Biochemist: The target is an FtrD-like domain-containing membrane iron-sulfur protein from a Nitrospirota bacterium: MRLISLSILSILLLTACAKKPAYPDAPVSGKTITIDTKALKEEAPVFYSMRHKGKKIDFFVVKMKGEVQSYFDACAKCYPEKLGYRADKQYVICRKCGIRYSIESLKTGFGSCYPIALRGKTEGNRYLIDKKSVIEGEKLF

The starting binder is a nanobody, numbered sequentially: QVQLQESGGGLVQPGGSLRLSCAASGTISNSILLGWYRQAPGKERELVASILLSGSAYYAESVEGRFTISRDNVKNTLYLQMNSLKPEDTAMYYCRDFLTDSWGQGTQVTVSS

Predicted structure:
Amino acid sequence: MRLISLSILSILLLTACAKKPAYPDAPVSGKTITIDTKALKEEAPVFYSMRHKGKKIDFFVVKMKGEVQSYFDACAKCYPEKLGYRADKQYVICRKCGIRYSIESLKTGFGSCYPIALRGKTEGNRYLIDKKSVIEGEKLF
Amino acid sequence: QVQLQESGGGLVQPGGSLRLSCAASGTISNSILLGWYRQAPGKERELVASILLSGSAYYAESVEGRFTISRDNVKNTLYLQMNSLKPEDTAMYYCRDFLTDSWGQGTQVTVSS
């Protein structure tokens, strides 16, 4: 599985360089997406997909200075291209326009291609995102 | 170009309420994201609330439960209802259209006894 999976993934990446990767399904329980905050590393975005009426809505979560934040994998300008972001060290990079944004700046920055904030709440060791909040971003995808 | 104009600011006592409006001279009804920012003296401008075309809203933690953002896509207007106002809400408030990177000139909110 490990070697075969890596080989298959490598071949797919070579053939789909202009496409974004597939992300794991968001951990849905009832009406809520629940993410273990202890599994999140500082400045290391984790991407998820949630299916709604045949559409995948992508988002990511990231821990910054101990605070968990969540964002749609889309911005107000480039969302029609359906490409989202990639993570690179302490940056997220818009796959369409190539602009790099530091993860530290995601909450406070003014740039036109910053990822759109997604509402979530920390409760103990869990970060909770309402499914309705994700679905409300479906036009971004 | 979209021109944005805020109104509704003023002086209010702690615990009071204000409703800000942002009128647009162009088309903001199709903008996927609109928002309110504020800037207090000596501080950086910060996002207060944003709202998707769908009506989904995001709020800064400092205002959650007290402020409500809304948009009227027919009237081309963005609103911010501010309840339970505190002295730390004192700031110049700006509306923004994220699609066009347009900003209003701002409206002052002052919360003081």
């Amino acid at each position: 599985m490990r070697l075969i999976s890596l080989s298959i993934l490598s071949i797919l990446l070579l053939t789909a360089c202009a496409k974004k990767p597939a992300y794991p399904d968001a951990p849905v329980s009832g009406k809520t997406i629940t993410i273990d905050t202890k599994a999140l590393k500082e400045e290391a975005p984790v991407f998820y997909s949630m299916r709604h009426k045949g559409k995948k809505i992508d988002f990511f979560v990231v821990k910054m200075k101990g605070e968990v934040q969540s964002y749609f994998d889309a911005c107000a300008k480039c969302y029609p291209e359906k490409l989202g972001y990639r993570a690179d060290k302490q940056y997220v990079i818009c796959r369409k326009c190539g602009i790099r944004y530091s993860i530290e700046s995601l909450k406070t920055g003014f740039g036109s291609c910053y990822p759109i904030a997604l509402r979530g709440k920390t409760e103990g060791n869990r970060y909770l995102i309402d499914k309705k909040s994700v679905i409300e971003g479906e036009k971004l995808f | 170009q979209v021109q944005l104009q805020e109104s509704g600011g003023g002086l209010v006592q702690p615990g009071g309420s204000l409703r800000l409006s942002c009128a647009a001279s162009g088309t903001i009804s199709n903008s996927i994201l609109l928002g309110w920012y504020r800037q207090a003296p000596g501080k950086e401008r910060e996002l207060v609330a944003s709202i998707l075309l769908s009506g989904s809203a995001y709020y800064a933690e400092s205002v959650e439960g007290r402020f409500t953002i809304s948009r009227d896509n027919v009237k081309n207007t963005l609103y911010l209802q501010m309840n339970s106002l505190k002295p730390e809400d004192t700031a110049m408030y700006y509306c923004r259209d994220f699609l066009t990177d347009s900003w209003g000139q701002g409206t002052q909110v002052t919360v003081s006894s």

Where do they meet?

Structural biologist: The binder's CDR1 covers target A76, Y79, I116 and L140, CDR2 lies along I116, A117 and E136, and framework residues surround target F110. All structures and outcomes here are computed predictions, plausible but unverified by measurement.

Biochemist: Call the running best design the parent. Would a candidate carrying A57->T bind more strongly?

Structural biologist: No, predicted binding weakens greatly. This CDR2 alanine only grazes target R119, and with threonine the binder cannot be placed reliably, so contacts offer no explanation.

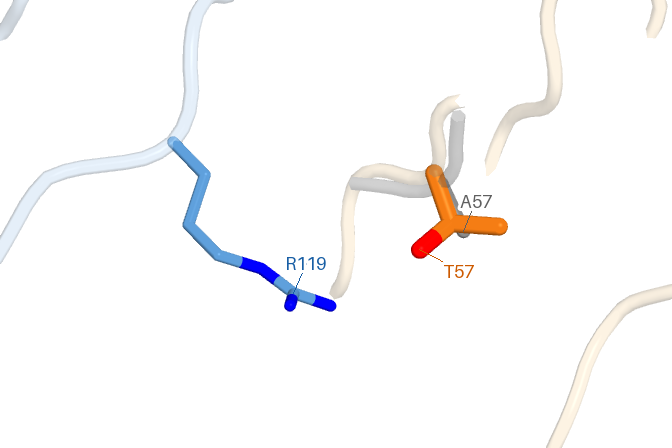
A57->T overlaid on the parent's pose near target R119, with the old side chain gray, the new orange and target residues blue. Here and below, any dashes link polar atoms that lie close in one sampled model; only those that persist from model to model count as bonds in the text.

Biochemist: S54->G + S56->N + A57->T + L99->E: keep or toss?

Structural biologist: Keep; predicted binding improves, making this the parent. In CDR2, G54 loses serine's hydrogen bond to the target's E136 backbone, while N56 bonds with both S133 and E136. In CDR3, L99 hardly engages, whereas E99 hydrogen-bonds to target K77 and Y79. No replacement earns sole credit, but T57 is evidently tolerated in this company.

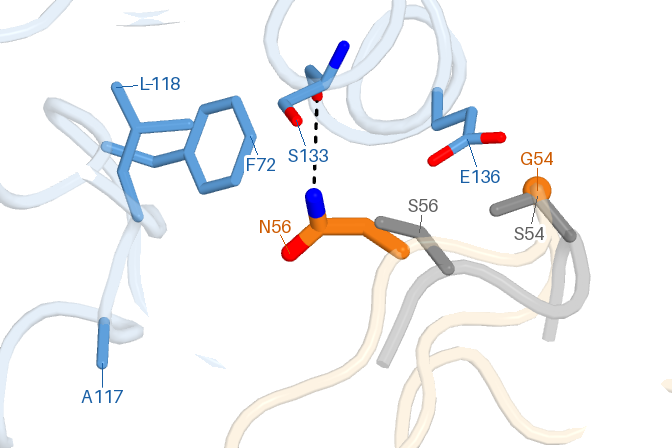
S56->N and S54->G beside target F72, A117, L118, S133 and E136.

Biochemist: Give me a call on Y58->N: keep, cut, or indifferent?

Structural biologist: Keep; modelled binding improves, and this candidate becomes the parent. Both CDR2 side chains rest against target A117, and binder E99 loses its bond to target K77. The smaller residue may fit more easily, though the contacts don't explain the gain.

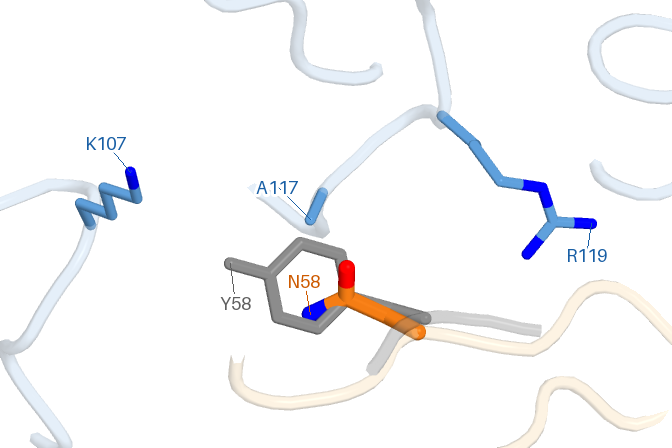
Y58->N beside target K107, A117 and R119.

Biochemist: Is L33->Y + G54->S + G55->I + N56->D likely to harm binding?

Structural biologist: Yes, likely severely, and no dependable pose emerges. In the parent, CDR1's L33 touches target A76 and I116, while the three CDR2 residues border E136. Aspartate might repel that glutamate, and losing both glycines might strain the loop.

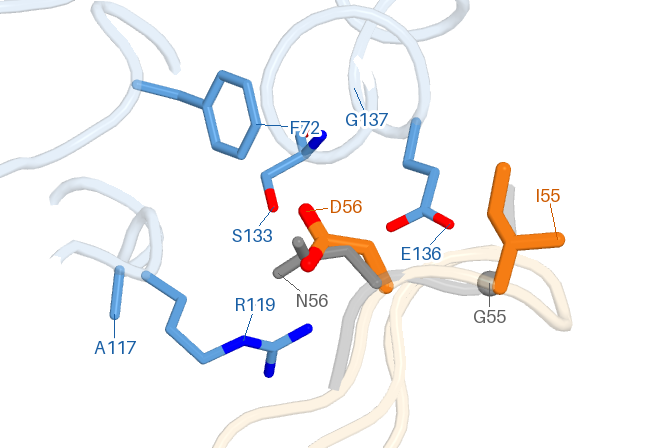
N56->D and G55->I overlaid on the parent's pose near target F72, S133 and E136.

Biochemist: True or false: L33->Y + L52->T would boost affinity.

Structural biologist: False; predicted affinity stays about level, so the parent stands. Y33 retains leucine's contacts with target A76 and I116. In CDR2, T52 trades packing against target F72, I116 and L140 for a hydrogen bond to E136's backbone. Binder N56 and N58 also gain bonds to the target backbone, perhaps compensating.

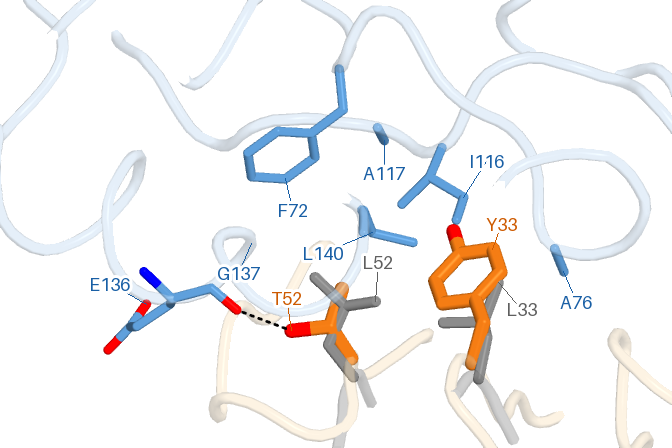
L52->T and L33->Y among target F72, A76, I116, E136 and L140.

Biochemist: With I32->W + L52->H + L53->R + T57->Q, would binding get stronger?

Structural biologist: No, it is expected to weaken sharply, with no trustworthy placement. The parent's I32, in CDR1, and L52 share a largely hydrophobic patch around target L140, while L53 touches target K139 and T57 bonds to R119. Tryptophan could crowd that patch, or arginine repel K139.

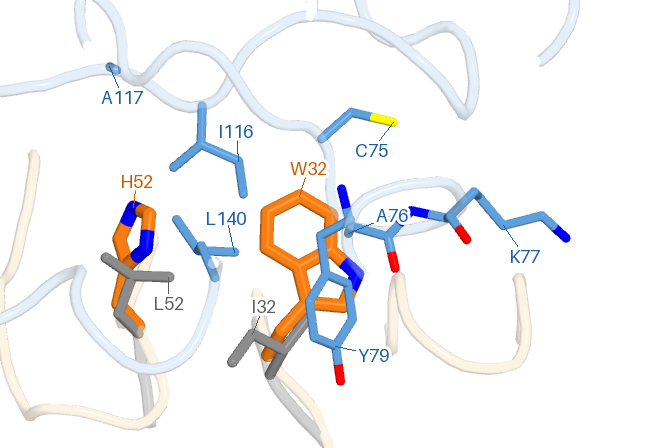
I32->W and L52->H overlaid on the parent's pose near target A76, Y79, I116 and L140.

Biochemist: Keep or toss I32->F + G54->M + N56->L + N58->D?

Structural biologist: Toss; computed binding is far worse and the pose uncertain. Leucine cannot reproduce N56's side-chain hydrogen bond to target E136, and phenylalanine may be too bulky beside target Y79, but any of these replacements could be responsible.

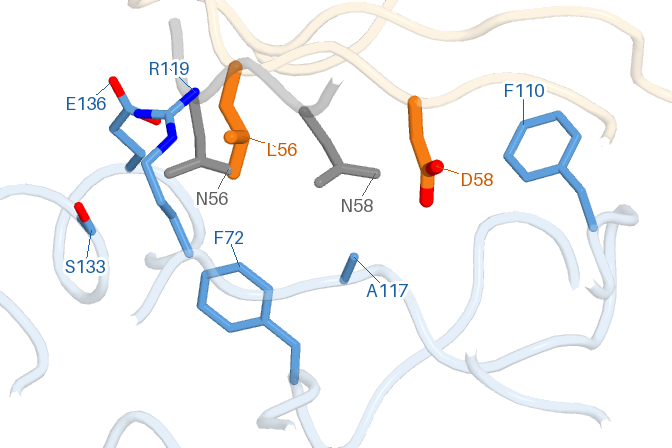
N56->L and N58->D with target F72, A117, R119 and E136.

Biochemist: Your call on N56->Y + R96->V: keep, cut, or indifferent?

Structural biologist: Keep; predicted binding improves, giving a new parent. Y56 gives up asparagine's hydrogen bonds to target E136 but spreads across F72, R119, S133 and E136, bonding to R119's backbone. In CDR3, V96 drops arginine's bond to the target's F110 backbone; framework R45 takes it over and joins L47 against F110. Either replacement could supply the gain.

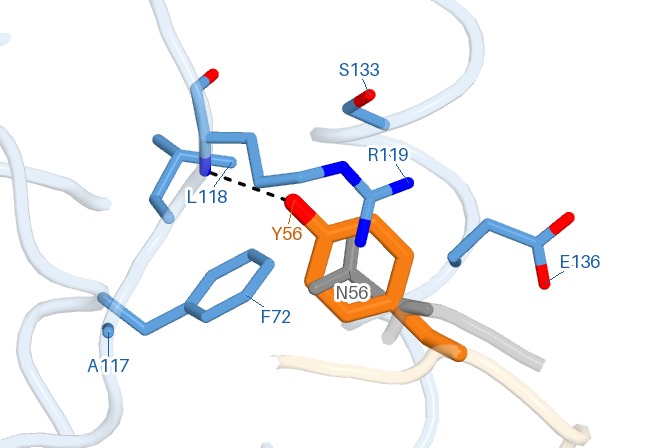
N56->Y among target F72, R119, S133 and E136.

Biochemist: Is I32->L + Y56->N likely to hurt?

Structural biologist: Yes, a large loss is predicted. L32 keeps target Y79 and L140 but loses A76 and K139, while N56 reaches only E136. Thinning the packing in both CDR1 and CDR2 probably accounts for it.

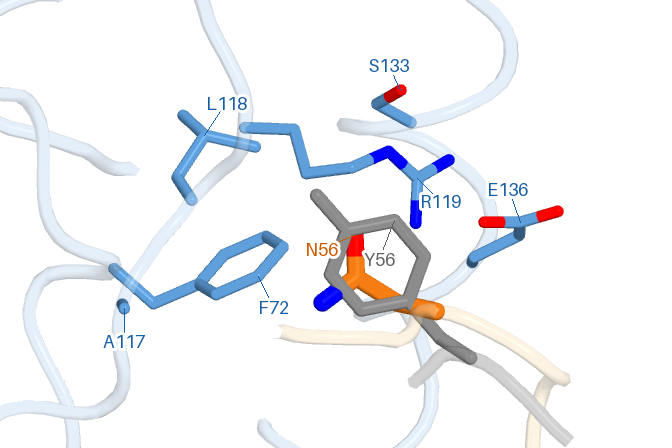
Y56->N beside target F72, R119, S133 and E136.

Biochemist: True or false: L52->Q would raise affinity.

Structural biologist: False; modelled affinity falls steeply. Glutamine keeps target I116, leaves L140 and bonds to A117's backbone. The pose shifts, separating binder Y37 from target F110. Since threonine is tolerated in an earlier combination, glutamine's length may matter more than polarity alone.

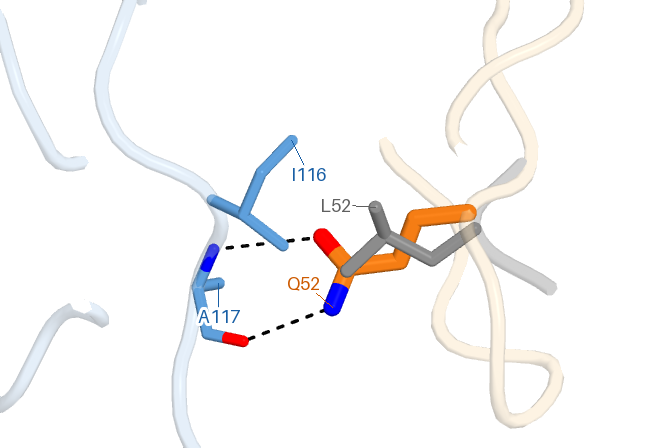
L52->Q near target I116 and A117, with the parent overlaid on the new pose.

Biochemist: If the binder carried N58->K, would it bind more tightly?

Structural biologist: No, much more weakly, by prediction. Lysine still touches target A117 but lacks the hydrogen bond that asparagine makes to its backbone in this parent. Positive charge near target R119 may add to the cost.

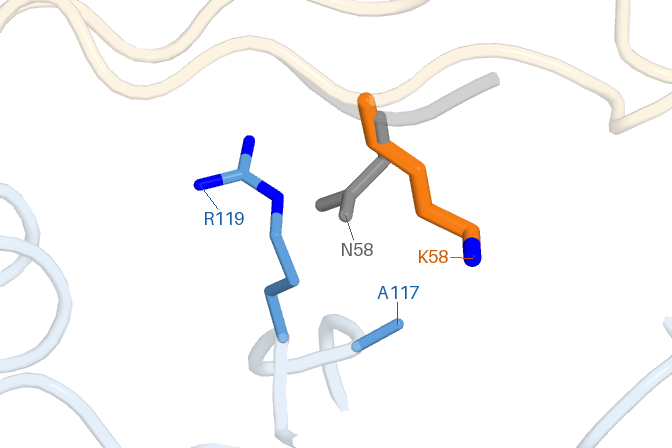
N58->K beside target A117 and R119.

Biochemist: Y56->S + T57->A: keep or toss?

Structural biologist: Toss; computed binding worsens. A57 preserves the bond to target R119, which uses the binder's backbone. S56 holds target E136 but loses F72, R119 and S133, so the missing ring is the likelier cause.

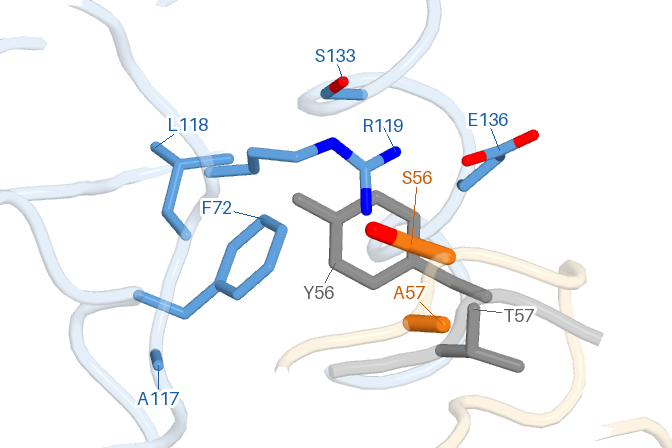
Y56->S + T57->A near target F72, R119, S133 and E136.

Biochemist: And I32->L alone: keep, cut, or indifferent?

Structural biologist: Cut; predicted binding declines. Leucine retains target A76, Y79 and L140 but misses K139, and binder L52 comes away from target I116 and L140. The two side chains are similarly hydrophobic, which suggests that isoleucine's branching suits this surface.

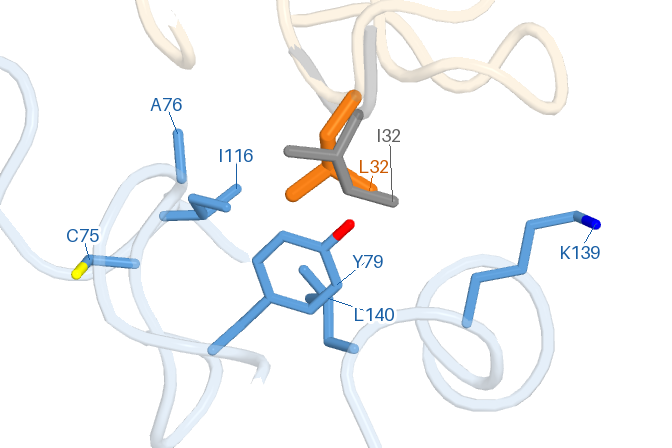
I32->L among target A76, Y79, K139 and L140.

Biochemist: Is Y56->S by itself likely to be harmful?

Structural biologist: Yes, it likely weakens binding. Of tyrosine's target partners, serine keeps only E136. Salt bridges appear from binder E64 to target R119 and from binder D101 to target K77, but apparently cannot make up for the ring's broad coverage.

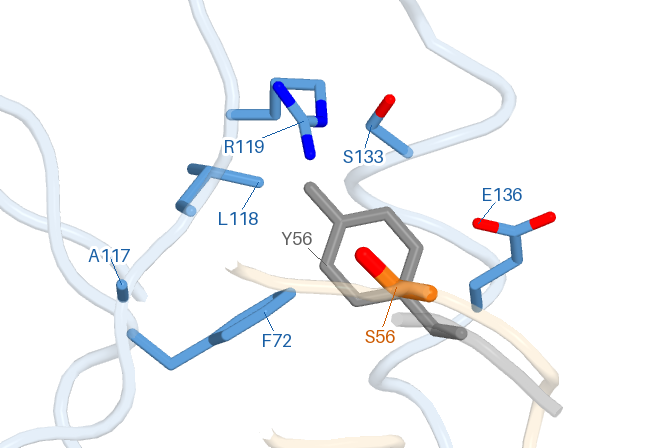
Y56->S beside target F72, R119, S133 and E136.

Biochemist: True or false: F98->I would increase affinity.

Structural biologist: False; expected affinity goes down. This CDR3 phenylalanine lies along target F110, G111 and S112, with its backbone bonded to S112. Isoleucine merely touches S112, and binder L47 also loses F110. A flat ring seems to cover this loop better.

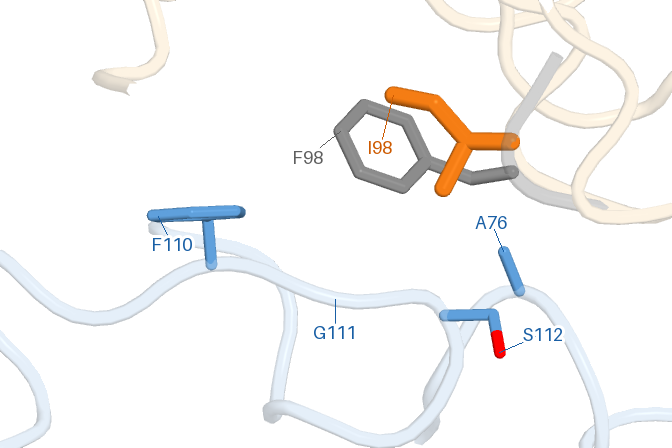
F98->I beside target F110, G111 and S112.

Biochemist: Would Y56->H + D101->E strengthen binding?

Structural biologist: No, predicted binding stays about the same, and the parent remains. Histidine keeps tyrosine's partners, adding target L118 and a hydrogen bond to E136. In CDR3, E101 exchanges a hydrogen bond to target S112 for packing and a salt bridge with K77. Bonds lost by binder R45 and T57 may offset these gains.

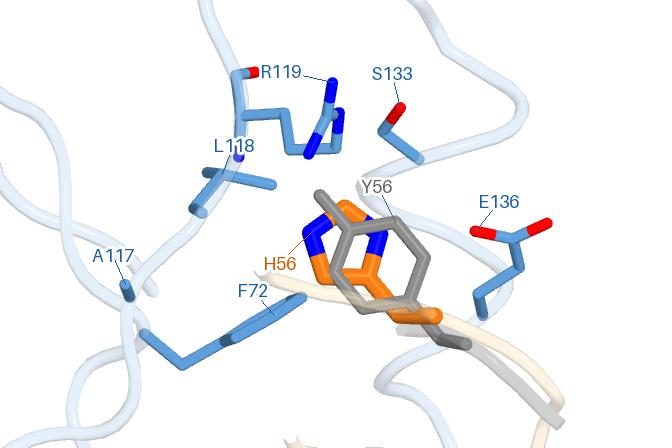
Y56->H among target F72, L118, R119, S133 and E136.

Biochemist: Which design is best overall?

Structural biologist: The one carrying S54->G + S56->Y + A57->T + Y58->N + R96->V + L99->E, predicted to bind far better than the start: QVQLQESGGGLVQPGGSLRLSCAASGTISNSILLGWYRQAPGKERELVASILLGGYTNYAESVEGRFTISRDNVKNTLYLQMNSLKPEDTAMYYCVDFETDSWGQGTQVTVSS

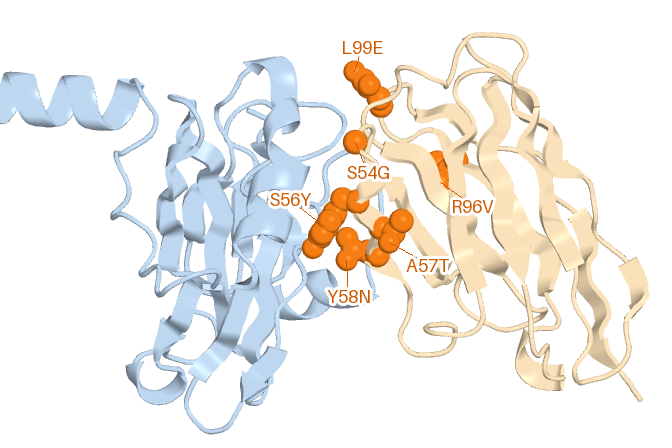
The final complex, with the target pale blue, the binder pale orange and side chains that differ from the start as orange spheres.

Biochemist: So what does this target want from a binder?

Structural biologist: The predictions favor a ring at binder position 56, tyrosine or perhaps histidine, spanning target F72, R119, S133 and E136. Beside it, they favor a compact asparagine at 58, able to bond to the target's A117 backbone. Binder I32 and L52 suit the hydrophobic patch around target L140, while aromatic F98 joins framework Y37, R45, L47 and W103 around target F110. Binder E99 and D101 add hydrogen bonds to target Y79 and S112, though their separate value is unknown.

The predictions disfavor leucine at 32, glutamine at 52, serine at 56, lysine at 58 and isoleucine at 98. They also favor judging replacements in context: T57 is damaging alone in the starting binder, yet is tolerated alongside G54, N56 and E99.